The target is an Fe-S oxidoreductase from Thermodesulfatator: MQAIWQGLEEIFNDIEVAFLETKKRYPKEVRCKPGCVDCCYALFDLSLAEAALLYRDFSRKPRGVRREIMRRVEKYEKEWLRKKPTVLNPFVISAIKIRCPLLNDKKRCELYEARPATCRLYGIPVLIAGETFVCGYSGFEPGKSYPTVYFDKVLERLAALSDKIAPDGSKVRVPLPAALRGRFPGVQFLA

The starting binder is an antibody Fv: VH: QVQLVQSGAEVKKPGASVKVSCKASGYTFTDYYIHWVRQAPGQGLEWMGETDPKNGETTYNEKFKGKATMTRDTSTSTAYMELSSLRSEDTAVYYCTIKDFYRHAFAYWGQGTLVTVSS VL: DIVMTQTPLSLSVTPGQPASISCRSSQSLSEPLFAIPLEWYLQKPGQSPKLLIYKASFRASGVPDRFSGSGSGTGFTLKISRVEAEDVGVYYCFQSLERPWTFGGGTKLEIK

This is the structural model for those sequences.
């Protein structure tokens, strides 16, 4: 597992460099700041490697904090059941907004240091399957060219790490509630 | 249904000016920078500059500063490029183009306007 | 200014045979994790340029899968796995990393 944590740190450091470079070149367009929580309502799933890191850091939190997070997980699961579309495809799912269980009442992430790649790239242009996406609150203009992070490459690196955790781990996507409950397909972590 | 329709071919004498138009349709004109690309006869493509249609601000390739003036009219969804003090080496086909929203690549081009400068 | 150098200047290809066109930039177009702002255009005789490849390796809508782009850093390649008569024209690479945006000098493809 130590090799997994080191591999994630390398990926996250590369993401940080790309984010800071974009912010340096386009300081007015990158509007992420303390108190901005738009990314905390984006529905996404996790690689197995990201889920493992998230559960590790969750398990290290004080019992009171873990209980608060789990109350919000239950609310998240209820909201998912209510908002769940009849047809599940990535574009319909990406439009669904549900409050992240890790967002506390002070508008801070309870597991900030274990944030998955999506949270770390939110607010700058990313390329996904040949299409560019930006945060709606950013100052990035449609039709203007910007440095754009190749998100598929980030996903490939995360998938490669996930294969080191379990057979076919690269094919596993973990919903956020499952990650926080420690429920991973074909994998049992010794926390 | 994005279309860029340019004005027709022009024949000019040295020293004259010409104004090429590029009428846009099928998208929100003010959302996309308009680019101009030149192609001299038998030559390659050259990027000349771009205009922000919202405010008219233009970034020119230094090679064309003073030669080209790029403007737009938002009420008619039309971009313009004026060439001044024409010389024979200004004979070229001039294209307008925009980058599409998702690919940020020149997916839509005007048909081109041949400007011929001869005495 | 970033100089884009294409080779060969022209090539003649028997229909059904592969073709390969190279483009070299005077400085790297690659940065860690960033998409590569490199495009390929085809200009058929008497027509406007048509987008083939963007971000070095993605095919534009309607482009046949016999076209593929690859490369990183300063070296990029457009491949046509089986050349057809409709592929005749001039191919240009293009960079949009740094203004002024620049095209390669072009590669003319002809049928033998």
């Amino acid at each position: 597992m130590q090799a997994i944590w080191q591999g994630l740190e390398e990926i996250f450091n590369d993401i940080e460099v790309a984010f800071l470079e974009t912010k340096k070149r386009y300081p007015k367009e990158v509007r992420c700041k303390p108190g901005c929580v738009d990314c905390c309502y984006a529905l996404f799933d996790l690689s197995l490697a990201e889920a493992a890191l998230l559960y590790r850091d969750f398990s290290r939190k004080p019992r009171g904090v873990r209980r608060e997070i789990m109350r919000r997980v239950e609310k998240y699961e209820k909201e998912w059941l209510r908002k769940k579309p009849t047809v599940l495809n990535p574009f319909v799912i990406s439009a669904i907004k549900i409050r992240c269980p890790l967002l506390n009442d002070k508008k801070r992430c309870e597991l900030y240091e274990a944030r998955p790649a999506t949270c770390r790239l939110y607010g700058i242009p990313v390329l996904i399957a040949g299409e560019t996406f930006v945060c709606g609150y950013s100052g990035f203009e449609p039709g203007k060219s910007y440095p754009t992070v190749y998100f598929d490459k980030v996903l490939e690196r995360l998938a490669a790490l996930s294969d080191k955790i379990a057979p076919d781990g690269s094919k596993v996507r973990v919903p956020l509630p499952a990650a926080l409950r420690g429920r991973f397909p074909g994998v049992q972590f010794l926390a | 249904q994005v279309q860029l329709v340019q004005s027709g071919a022009e024949v000019k004498k040295p020293g004259a000016s010409v104004k090429v138009s590029c009428k846009a349709s099928g998208y929100t004109f003010t959302d996309y920078y308009i680019h101009w690309v030149r192609q001299a006869p038998g030559q390659g493509l050259e990027w000349m500059g771009e205009t922000d249609p919202k405010n008219g601000e233009t970034t020119y390739n230094e090679k064309f500063k003073g030669k080209a003036t790029m403007t737009r009219d938002t009420s008619t969804s039309t971009a313009y490029m004026e060439l001044s003090s024409l010389r024979s080496e200004d004979t070229a086909v001039y294209y307008c183009t925009i980058k599409d929203f998702y690919r940020h690549a020149f997916a839509y081009w005007g048909q081109g306007t041949l400007v011929t400068v001869s005495s | 200014d970033i100089v884009m150098t294409q080779t060969p200047l022209s090539l003649s290809v028997t229909p059904g045979q592969p073709a390969s066109i190279s483009c070299r930039s005077s400085q790297s177009l690659s940065e860690p994790l960033f998409a590569i702002p490199l495009e390929w255009y085809l200009q058929k005789p008497g027509q406007s340029p048509k987008l083939l490849i963007y971000k070095a390796s993605f095919r534009a809508s309607g482009v046949p899968d016999r076209f593929s782009g690859s490369g990183s850093g300063t070296g990029f390649t457009l491949k046509i796995s089986r050349v057809e008569a409709e592929d005749v024209g001039v191919y240009y690479c293009f960079q949009s990393l740094e203004r002024p945006w620049t095209f390669g000098g072009g590669t003319k493809l002809e049928i033998k």

The site spans a strand carrying target Glu131 and Thr132, a loop from Glu141 to Tyr150, and neighboring helices. The heavy chain meets the strand and the start of the loop, while the light chain covers the loop's far end and the helices. Numbering is sequential along each chain and follows no antibody scheme. All structures and binding outcomes here are computed, not measured. Each round changes the parent, the best design so far, and is compared with it.

Round 1 makes heavy-chain Tyr102→His + light-chain Tyr54→Ser, and predicted binding is weaker. In the parent, Tyr102 rests against target Glu131 and hydrogen-bonds through its backbone to Thr132, while Tyr54 bonds to the backbone of target Gly130. Serine is probably too short for that bond, but the variant cannot be placed reliably, and neither change is tested alone.

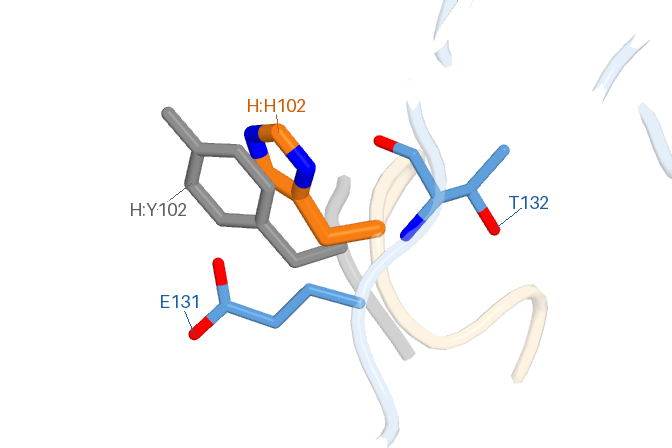
Heavy-chain Tyr102→His beside target Glu131 and Thr132, with the old side chain gray, the new one orange and target residues blue. Throughout, dashed lines are the polar contacts of just the one model drawn; the discussion ignores those that don't recur across predictions.

In round 2, light-chain Tyr54→Glu is computed to be strongly unfavorable. The model settles on no clear binding arrangement. Glutamate normally cannot donate a hydrogen bond, so like serine it may fail to replace tyrosine's link to target Gly130.

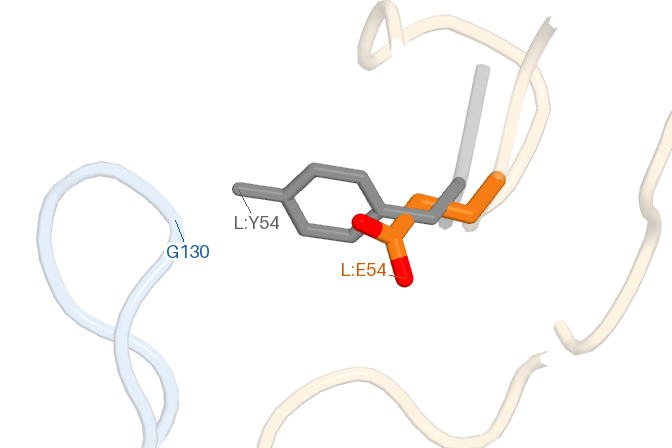
Light-chain Tyr54→Glu near target Gly130.

Round 3 tries light-chain Ala35→Phe, which is predicted to destabilize the complex greatly. Ala35 pairs backbone to backbone with target Thr148. The new contacts are uncertain, but a bulky ring may prevent the close approach that this pairing requires.

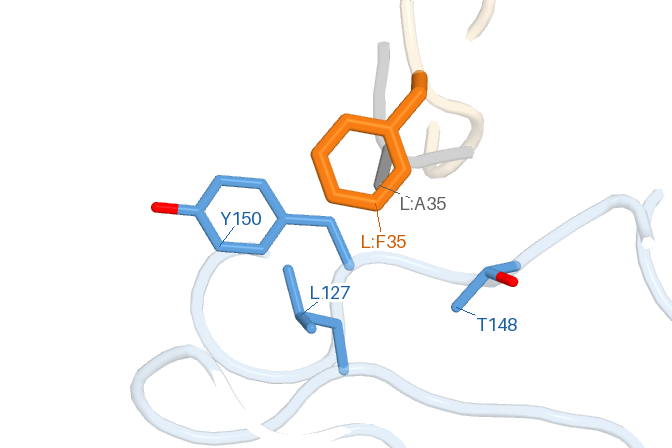
Light-chain Ala35→Phe with target Leu127, Thr148 and Tyr150.

With light-chain Leu33→Ile + Phe34→Trp in round 4, the modelled interface deteriorates sharply. Leu33 nestles against target Asp14, Ile15 and Val154 and shares a backbone hydrogen bond with Tyr150. Phe34 lies among target Ala18, Glu21, Pro147, Thr148 and Val149. Both replacements remain hydrophobic, which suggests that shape matters here, though there is no dependable structure to show which fits poorly.

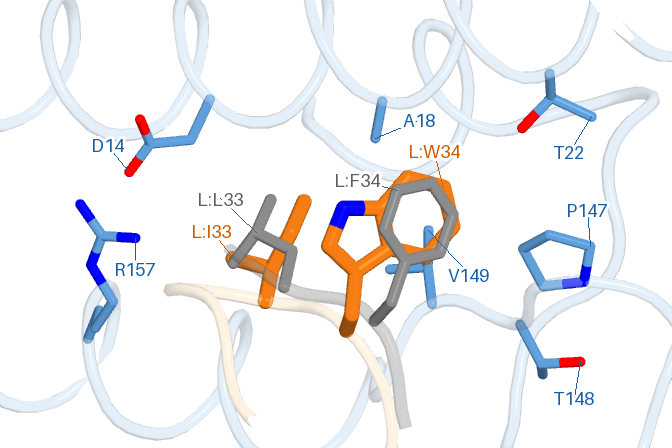
Light-chain Leu33→Ile + Phe34→Trp among target Asp14, Ala18, Pro147, Thr148 and Val149.

Round 5 combines heavy-chain His104→Thr + light-chain Phe34→Gln and is expected to hurt considerably. The changes remove one ring that touches target Thr132 and another that bridges the target's helix and loop. Lost packing is a plausible cause, but the variant's placement is unresolved and the two effects cannot be separated.

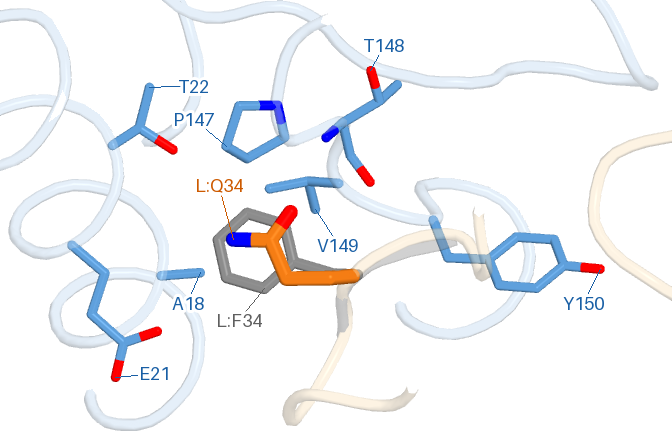
Light-chain Phe34→Gln with target Ala18, Glu21, Pro147, Thr148 and Val149.

In round 6, light-chain Phe58→Asn makes predicted binding much weaker. Phe58 covers target Leu127, Gly130 and Tyr150. No trustworthy pose emerges, but a small polar amide is presumably a poor substitute on this largely nonpolar patch.

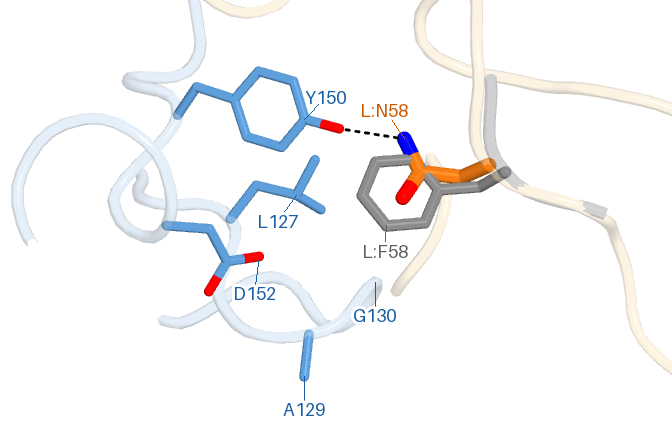
Light-chain Phe58→Asn facing target Leu127, Gly130 and Tyr150.

Round 7 makes heavy-chain Phe101→Arg, and the modelled interface improves, so this variant replaces the starting design as parent. Both side chains lie against target Pro142, which leaves the gain unexplained by contacts. Arginine may suit a region bearing target Glu131 and Glu141, although it forms no salt bridge.

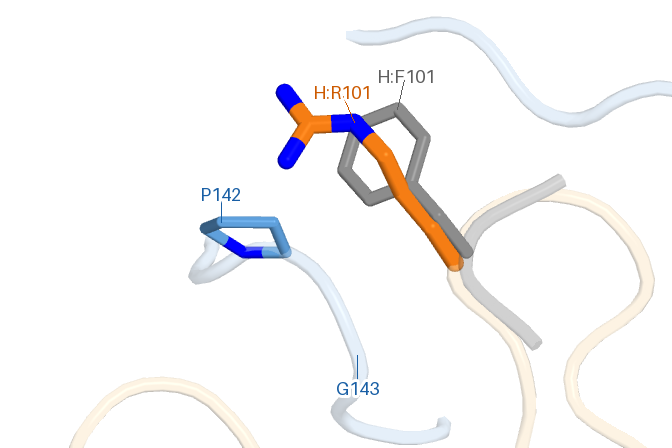
Heavy-chain Phe101→Arg beside target Pro142 and Gly143.

Light-chain Phe34→Asn, in round 8, is computed to be unfavorable. Asparagine keeps only the contact with target Thr148, giving up the rest of the ring's broad footprint. Light-chain Glu31 also ceases to sit near the like-charged target Glu21, but any relief apparently fails to offset the lost packing.

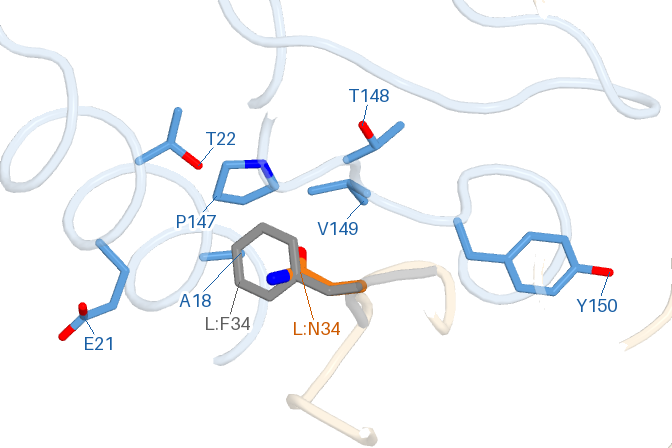
Light-chain Phe34→Asn with target Ala18, Glu21, Pro147, Thr148 and Val149.

Round 9 tries heavy-chain Arg101→Tyr + light-chain Leu33→Phe, and predicted binding is far weaker. The first change returns a ring to the position by target Pro142, and the second enlarges the residue against target Ile15 and Val154. Either could be responsible, and the new geometry is too uncertain to interpret.

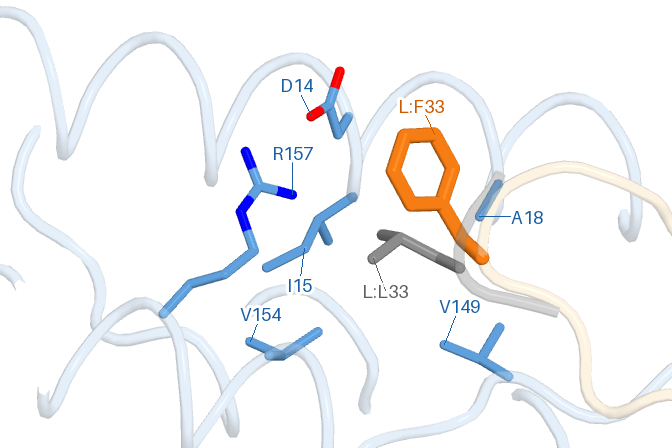
Light-chain Leu33→Phe among target Asp14, Ile15, Val154 and Arg157.

In round 10, heavy-chain Lys99→Leu + Tyr102→Arg is predicted to stabilize the complex, and both changes carry forward. Leu99 trades lysine's hydrogen bond to target Ser145 for packing against Lys144 and Ser145, removing a positive charge near the target's lysine. Arg102 preserves the backbone bonds to target Thr132 and the packing against Glu131, with which it adds a salt bridge. Better charge matching at either position may explain the gain.

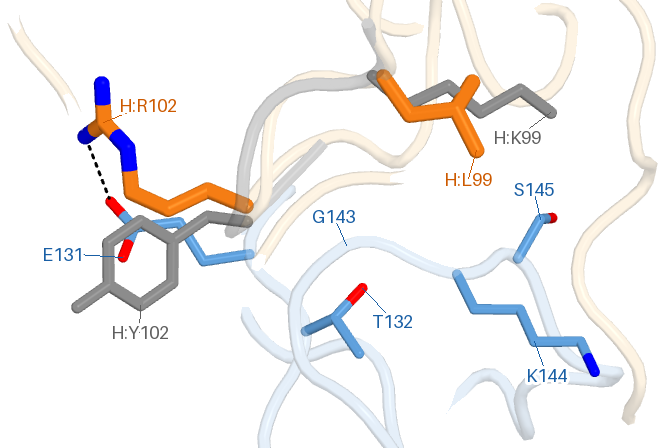
Heavy-chain Lys99→Leu + Tyr102→Arg with target Glu131, Thr132, Lys144 and Ser145.

Round 11, heavy-chain Tyr32→Lys + light-chain Ser57→Tyr, is expected to hurt. Tyr57 leans on target Tyr150, which serine only grazes, and the backbone of light-chain Ile36 gains a hydrogen bond to that residue. However, Lys32 loses tyrosine's contact with target Gly143, and heavy-chain Asp31 loses its backbone bond to the same glycine. The losses on this loop seem to outweigh the additions.

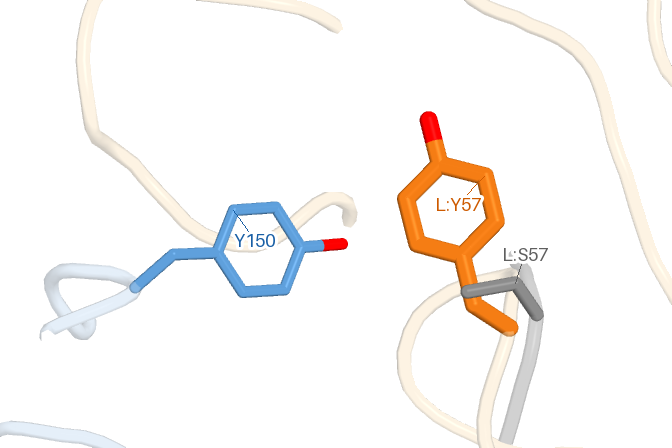
Light-chain Ser57→Tyr next to target Tyr150.

With heavy-chain Asp52→Asn + His104→Gln in round 12, predicted binding is stronger, and the variant becomes the parent. Asn52 only brushes target Glu141 but removes a negative charge beside it. Where histidine simply touches target Thr132, Gln104 hydrogen-bonds to Thr132, Ser145, Thr148 and the backbone of Tyr146. An amide both donates and accepts hydrogen bonds, which suits this hydroxyl-rich spot. Reduced repulsion and the new bonds may both contribute.

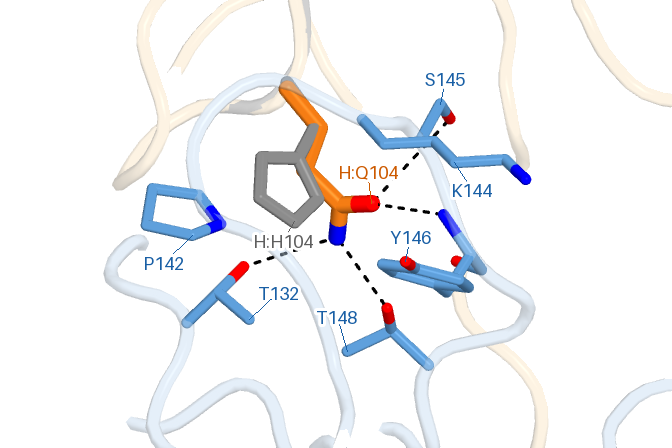
Heavy-chain His104→Gln among target Thr132, Ser145, Tyr146 and Thr148.

Round 13 makes heavy-chain Arg101→Asn + light-chain Tyr54→Trp, and the modelled interface deteriorates. Asn101 touches target Gly143 as well as Pro142, and Trp54 covers target Leu127 and Gly130, but tyrosine's hydrogen bond to Gly130 disappears. Heavy-chain Tyr32 also loses contact with target Gly143, and heavy-chain Gln104 loses its bond to target Thr132. The added packing apparently does not compensate.

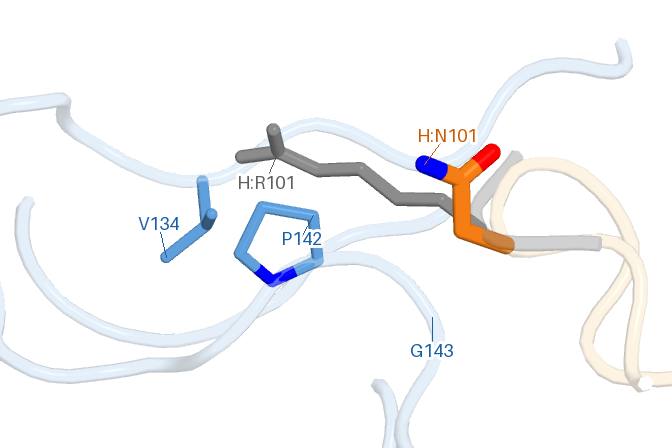
Heavy-chain Arg101→Asn near target Val134, Pro142 and Gly143.

In round 14, heavy-chain Tyr33→Asn + light-chain Ala60→Phe is computed to be favorable, and both changes are kept. Asn33 sits against target Lys144 as tyrosine does, and neither residue at light-chain position 60 makes lasting contact with the target. Heavy-chain Gln104 even loses its hydrogen bond to target Ser145. The contacts do not account for this gain.

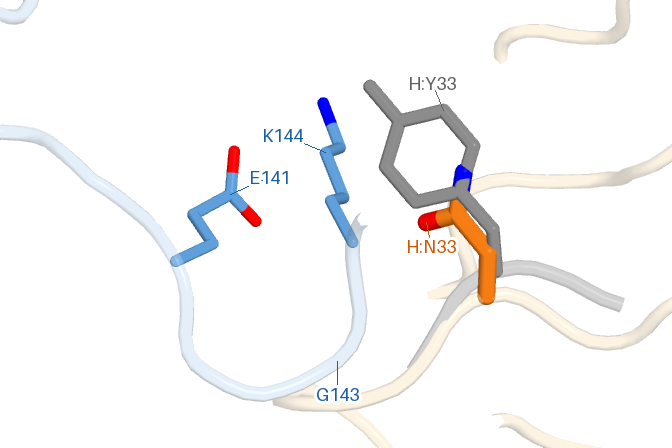
Heavy-chain Tyr33→Asn beside target Glu141, Gly143 and Lys144.

The best design carries heavy-chain Tyr33→Asn + Asp52→Asn + Lys99→Leu + Phe101→Arg + Tyr102→Arg + His104→Gln and light-chain Ala60→Phe. Its predicted binding is far stronger than at the start, and its interface is modelled with confidence.

Its sequence is: VH: QVQLVQSGAEVKKPGASVKVSCKASGYTFTDYNIHWVRQAPGQGLEWMGETNPKNGETTYNEKFKGKATMTRDTSTSTAYMELSSLRSEDTAVYYCTILDRRRQAFAYWGQGTLVTVSS VL: DIVMTQTPLSLSVTPGQPASISCRSSQSLSEPLFAIPLEWYLQKPGQSPKLLIYKASFRFSGVPDRFSGSGSGTGFTLKISRVEAEDVGVYYCFQSLERPWTFGGGTKLEIK

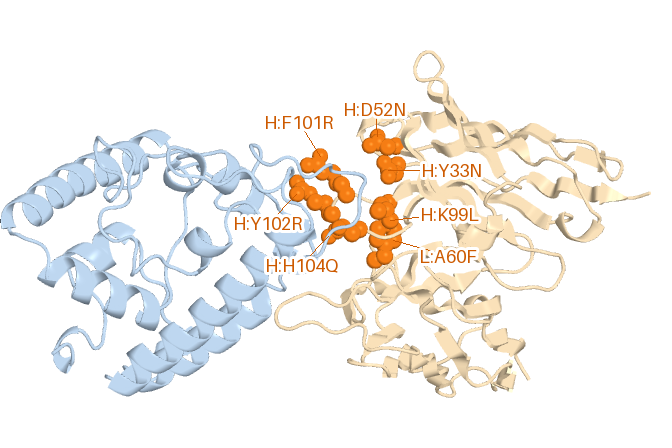
The whole final complex, with the target pale blue, the binder pale orange and side chains that differ from the start as orange spheres.

On the light chain, the predictions favor keeping the existing fit: Leu33 and Phe34 between the target's helices and loop, a small Ala35 at the backbone pairing with target Thr148, Tyr54 bonding to target Gly130, and Phe58 over target Leu127 and Tyr150. They argue against small polar residues at 34 or 58, bulk at 35 and an acid at 54. Even conservative changes at 33 and 34, made together, fare poorly.

On the heavy chain, the predictions favor matching charge and polarity. Arginine at 101 is the only gain shown in isolation. Paired changes support arginine at 102 by target Glu131, leucine at 99 by target Lys144, a neutral residue at 52 by target Glu141, and glutamine at 104 between target Thr132 and Thr148. They also suggest preserving the hold of heavy-chain Asp31 and Tyr32 on target Gly143, and avoiding extra packing that comes at the cost of established contacts.